Engineer: The target is the TIM-barrel domain-containing protein of glycoside hydrolase family GH114 from Spirochaetales, possibly just one domain of it: MNYDLLIIDLFSNASTSLSQSDVSSLKTKQNGGTRLVIAYMSIGEAENYRFYWKQDWKTGSPSWLREENPEWPGNYAVRYWHPDWKKIIYGNSDAYLDRILAAGFDGVYLDKIDVFEYFEK

The starting design is a 93-residue minibinder: LTLMKEFITEIVAQVRRVAAERRAAEGPGVPPLFVILSPALNDDLRALQRELAREGRPYGVKVGELEQDPDDPGVYRARLDPPDPNVNPPRPQ

How does it sit?

Analyst: Nothing here is measured; every structure and outcome is a prediction. The binder's first helix lays M4, F7 and I11 against a greasy target surface that includes I43, Y80, I89 and Y90. Its first strand pairs with the target's backbone at V108 and L110, and its third strand at L5 and I7.

Engineer: Is the target predicted to be bound less tightly after Q14Y/F34Y?

Analyst: No, about equally tightly, so the start remains the working design. In the first helix, Y14 keeps glutamine's hydrogen bond to target D98 and adds packing on target G91. In the first strand, Y34 repeats phenylalanine's contacts.

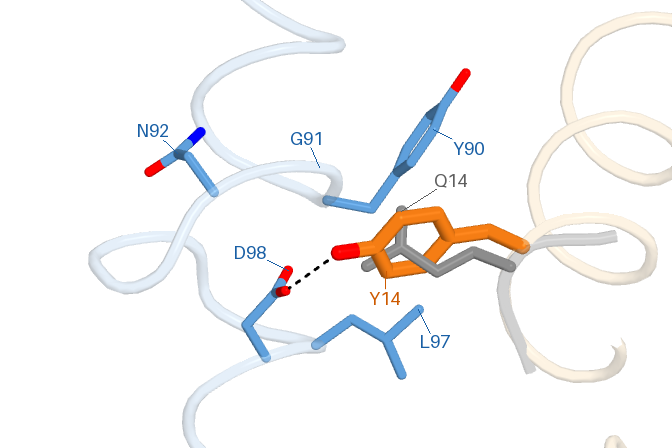
Q14Y, with the old side chain gray, the new one orange, and target Y90, G91, L97 and D98 blue. In every panel, a dashed line is a polar contact in that particular model; the text goes by what most predictions agree on, which may be fewer bonds.

Engineer: Say we engineer in I36E/R79L. Predicted gain, loss, or no real change?

Analyst: No real change. E36 still packs on target I38 and Y109, and its strand pairing survives, as that uses backbone atoms. In the third strand, L79 rests on target Y3, which arginine only grazed.

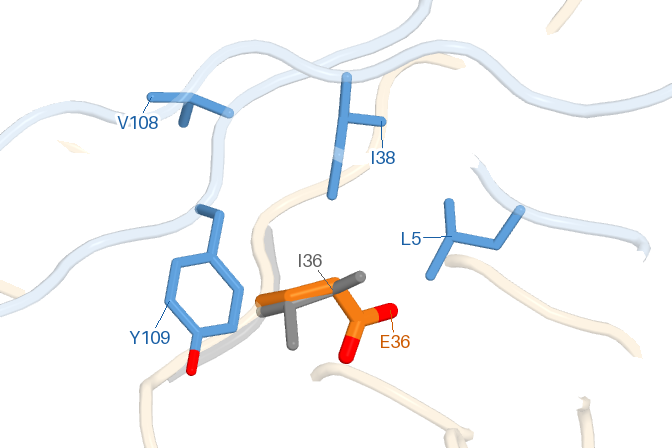
I36E with target L5, I38, V108 and Y109.

Engineer: Before I order E67D, is it expected to hurt binding?

Analyst: No, it's essentially neutral. Either acid in this second-strand position only brushes target Y3, so shortening it has little to disturb.

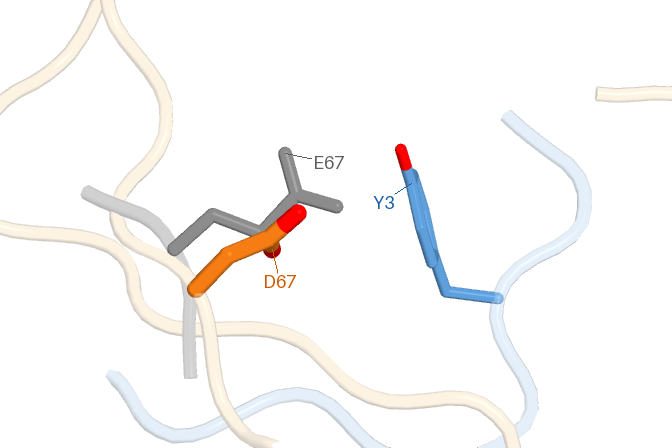
E67D with target Y3.

Engineer: Would L3K help or hurt the modelled interaction?

Analyst: Neither, really. Near the start of the first helix, lysine keeps leucine's contacts with target W81 and E120 and adds target Y80. Its long carbon stem can probably stand in for leucine.

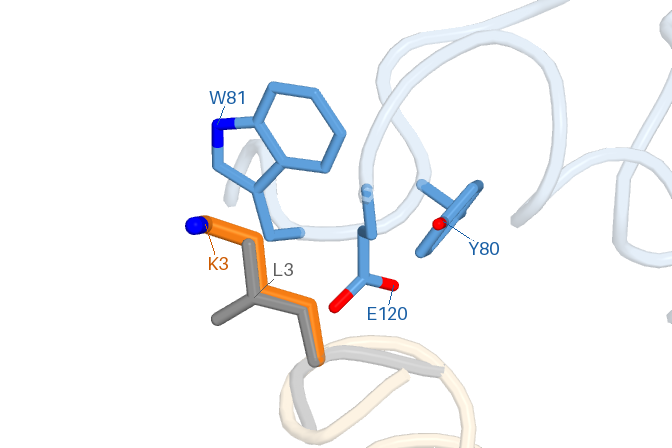
L3K with target Y80, W81 and E120.

Engineer: True or false: with L3M/P92V, predicted binding falls below the working design's.

Analyst: False; it holds level. Methionine, similarly greasy, repeats leucine's contacts with target W81 and E120. Binder position 92, in the tail, has no lasting contact either way.

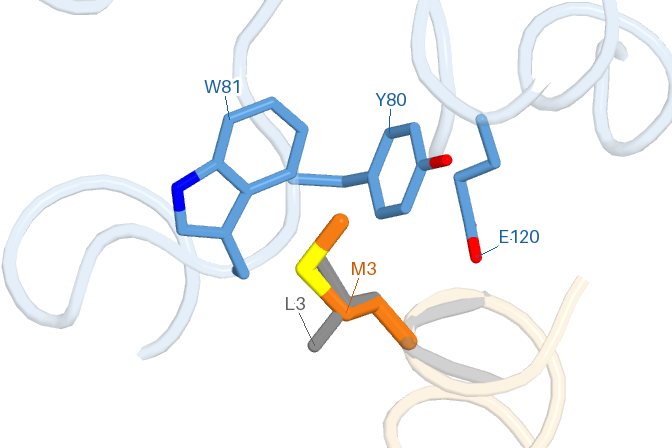
L3M with target Y80, W81 and E120.

Engineer: Will L45E/R79N loosen the predicted hold on the target?

Analyst: No, it stays about the same. Glutamate in the second helix gives up leucine's packing on target I113 and F116, and N79 makes no lasting contact. That packing seems dispensable.

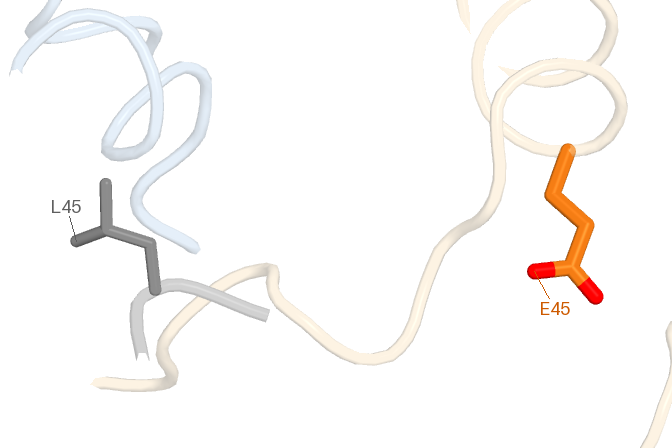
L45E, with the old binder overlaid on the new pose and no target residue near enough to draw.

Engineer: Say we make F34Y alone. Gain, loss, or no real change in computed binding?

Analyst: No real change. The ring stays on target L36 and now also packs on target D106, with the strand pairing intact. The added hydroxyl finds no hydrogen-bond partner on the target.

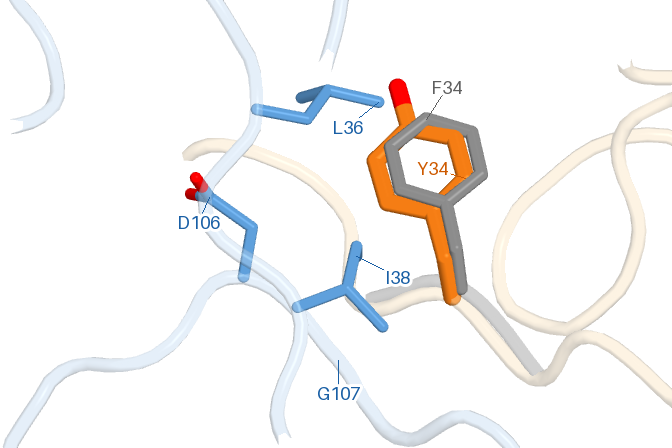
F34Y with target L36, I38, D106 and G107.

Engineer: Before I36P/L80I goes on the order sheet, does predicted binding suffer?

Analyst: No, it's about even, though the pose shifts. Proline has no amide hydrogen and loses the backbone bond to target V108, but keeps the pairing with target L110. In a later loop, I80 only skims target D4 and L5, where leucine packed.

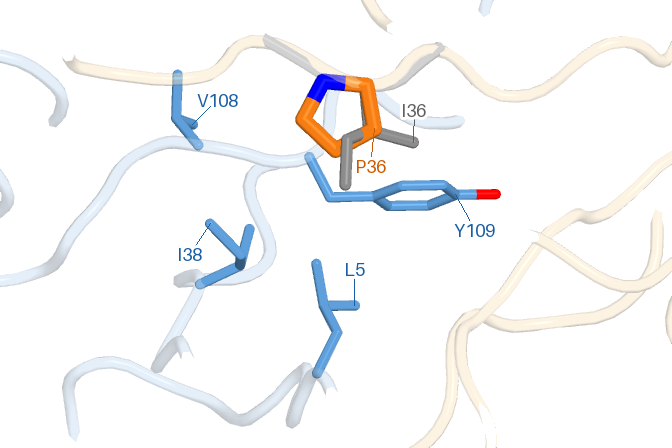
I36P with target L5, I38, V108 and Y109.

Engineer: Would L33H/N42V be expected to help or hurt?

Analyst: Hurt. In the first strand, the more polar histidine loses leucine's packing on target L101. Loop residue V42 hardly reaches target F116, where asparagine packed. The pose shifts, and binder A78 unpairs from target L5. Lost hydrophobic contact may contribute, but neither change is isolated.

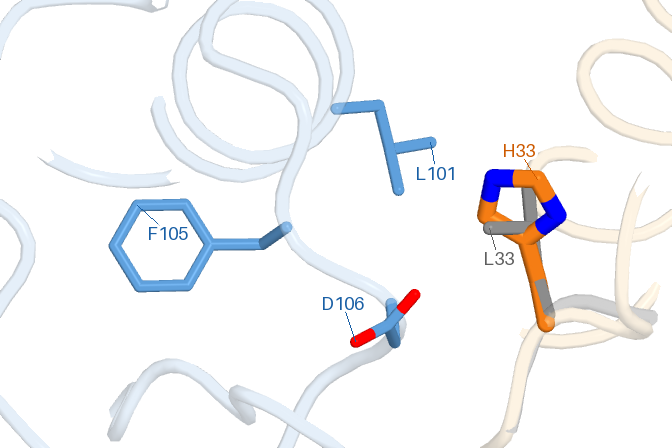
L33H with target L101, F105 and D106.

Engineer: True or false: Q14H weakens modelled binding.

Analyst: False; it binds about as well. Histidine keeps the packing on target Y90 and L97 and the hydrogen bond to target D98, which glutamine and tyrosine can also supply.

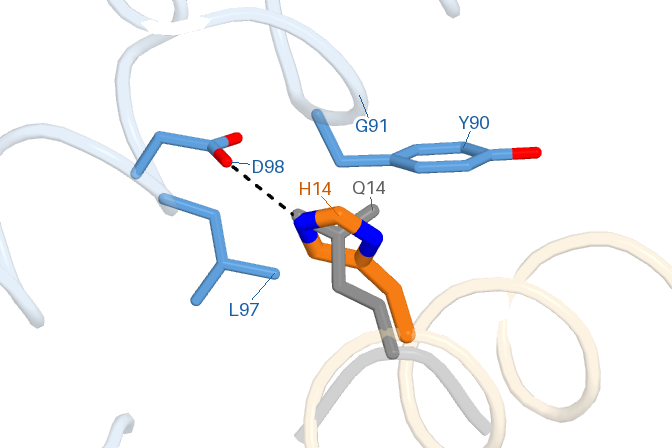
Q14H with target Y90, G91, L97 and D98.

Engineer: Is the target predicted to be held less tightly after L1F/P89E?

Analyst: No, about equally. At the binder's tip, F1 packs on target F116 and bonds through its backbone to target E120, just as leucine does. In the tail, neither P89 nor E89 settles on the target.

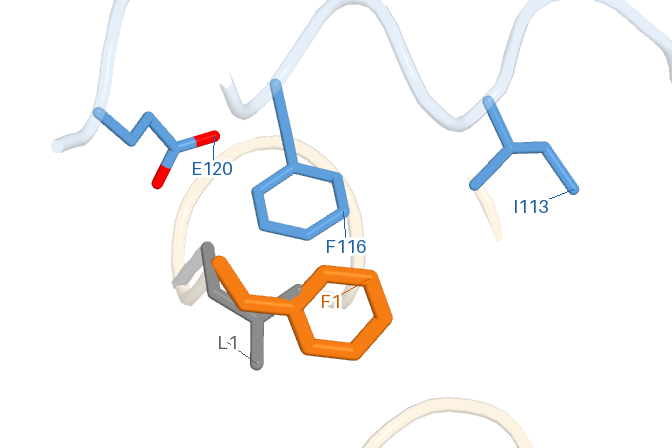
L1F with target I113, F116 and E120.

Engineer: Say we build V15F/I36E. Gain, loss, or no real change in the prediction?

Analyst: Loss. In the first helix, F15 reaches beyond valine's partner, target L97, to target L101, G107 and V108. But the pose shifts, E36 leaves target I38, and binder M4 leaves target I43. Since I36E was tolerated alongside R79L, I suspect the bulky ring pries the helix away, though V15F never appears alone.

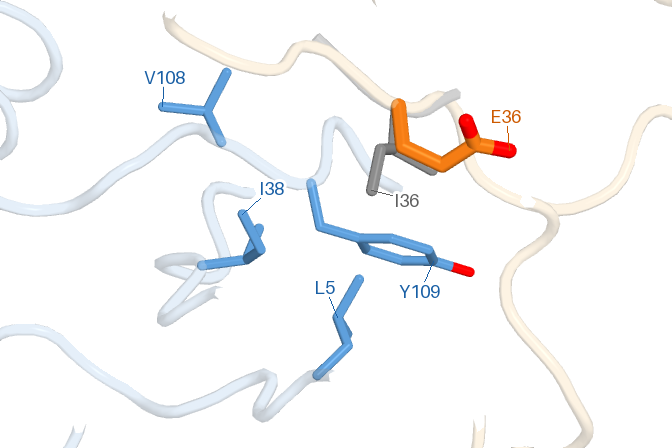
I36E with target L5, I38, V108 and Y109.

Engineer: Before I order K62H/N88L, is it predicted to hurt?

Analyst: No, it actually helps, and this becomes the working design. Neither position 62 in the second strand nor 88 in the tail has lasting target contact, before or after. Binder F34 gains packing on target Y3 and D106 while other contacts lapse, so the contacts don't explain the gain.

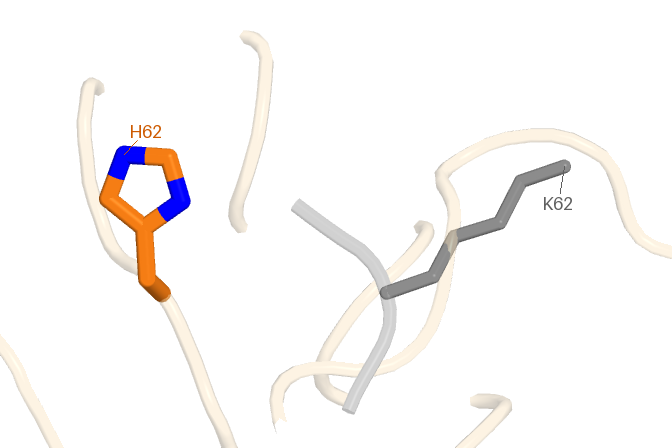
K62H, with the old binder overlaid on the new pose and no target residue near enough to draw.

Engineer: Would F34Y/P89F help or hurt computed binding?

Analyst: Help, and both changes join the working design. F89 packs on target I7, where proline had no hold, while Y34 loses phenylalanine's contact with target Y3. F34Y alone was neutral on the starting design, which points toward the new hydrophobic contact in the tail without proving it.

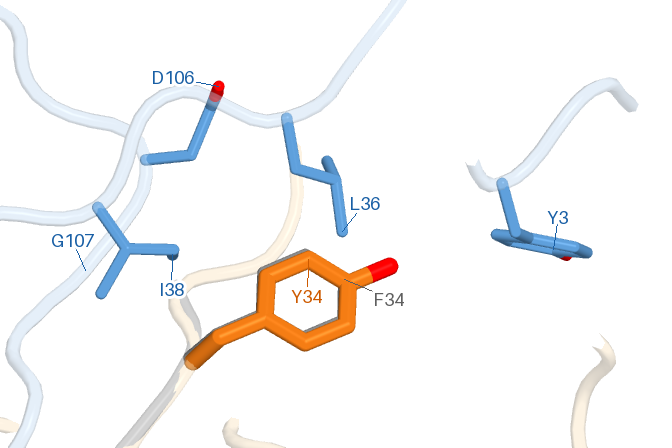
F34Y with target Y3, L36, I38, D106 and G107.

Engineer: True or false: with D84I, predicted binding drops below the working design's.

Analyst: False; it improves, and D84I is carried forward. Aspartate in this loop had no lasting contact, whereas isoleucine packs on target D4 and L5. Binder N86 also gains backbone pairing with target D4. A greasy side chain plausibly suits target L5 and removes a negative charge near target D4, letting the loop settle.

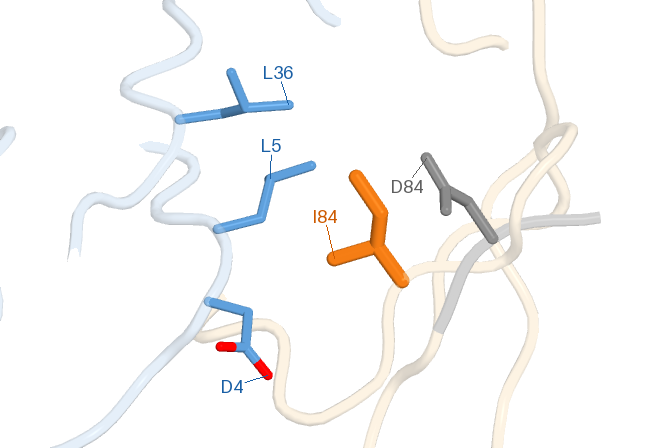
D84I with target D4, L5 and L36, the old binder overlaid on the new pose.

Engineer: Is a weaker hold predicted after L33F/L66A?

Analyst: Yes, weaker. F33 keeps target L101 and adds target D106, G107 and V108, but A66 in the second strand loses leucine's packing on target I7. Binder L41 also leaves target D114 and F116. The ring might crowd the interface, or alanine might leave a gap; the pair can't separate those.

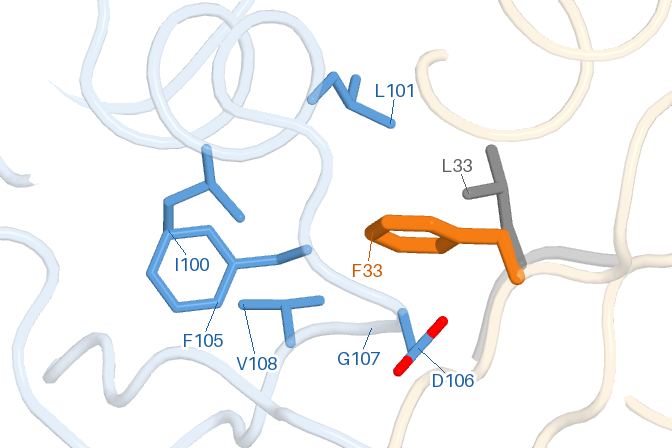
L33F with target I100, L101, F105, D106, G107 and V108.

Engineer: Say we introduce E10V/S38P. Predicted gain, loss, or no real change?

Analyst: No real change. In the first helix, V10 gives up the salt bridge to target K86 and the hydrogen bond to target Y90. Just past the first strand, P38 loses pairing with target L110 but packs on target I113. A new salt bridge from binder R17 to target D98 may partly compensate.

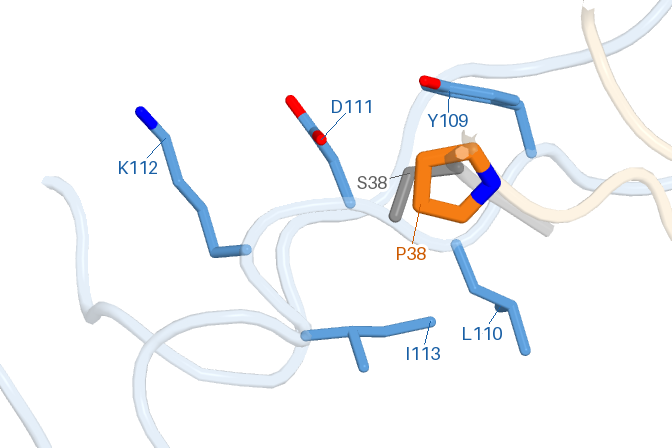
S38P with target Y109, L110, D111, K112 and I113.

Engineer: Before I order L1A/I36M, is binding expected to suffer?

Analyst: No, it's essentially neutral. A1 still touches target F116 but loses the backbone bond to target E120. M36 preserves the strand pairing and the packing on target Y109.

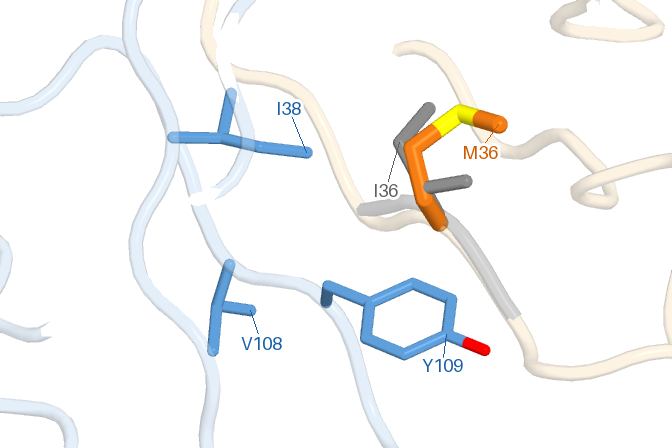
I36M with target I38, V108 and Y109.

Engineer: Which design comes out best overall?

Analyst: The one carrying F34Y/K62H/D84I/N88L/P89F, predicted to bind far better than the start, with a confidently modelled interface: LTLMKEFITEIVAQVRRVAAERRAAEGPGVPPLYVILSPALNDDLRALQRELAREGRPYGVHVGELEQDPDDPGVYRARLDPPIPNVLFPRPQ

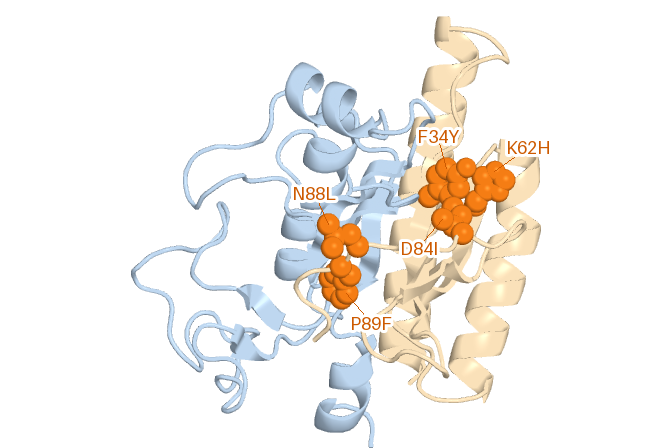
The final complex, with the target pale blue, the binder pale orange, and side chains that differ from the start as orange spheres.

Engineer: So what does this target want from a binder?

Analyst: The predictions favor a hydrophobic helix face beside paired strands. Binder M4, F7 and I11 cover the patch around target I43, Y80, I89 and Y90, although their importance is inferred from contacts alone. Binder residues 34 to 38 pair with the target's backbone at D106, V108 and L110. Position 36 accepts varied side chains, as do 1 and 3, and position 14 takes several hydrogen-bond donors facing target D98.

Every improving variant puts a hydrophobic residue into the binder's tail. In the final model, I84 packs on target D4 and L5, L88 pairs with target L5 and I7 in place of the third strand, and F89 lies against target I7, Y40 and Y109. Only D84I earns credit on its own.

The predictions also favor keeping binder V15, L33, N42 and L66, with the caveat that each is altered only alongside another change. Avoid adding bulk just to collect contacts near target L101 and V108: rings at binder positions 15 and 33 touch more of the target, yet both variants are predicted to bind less well.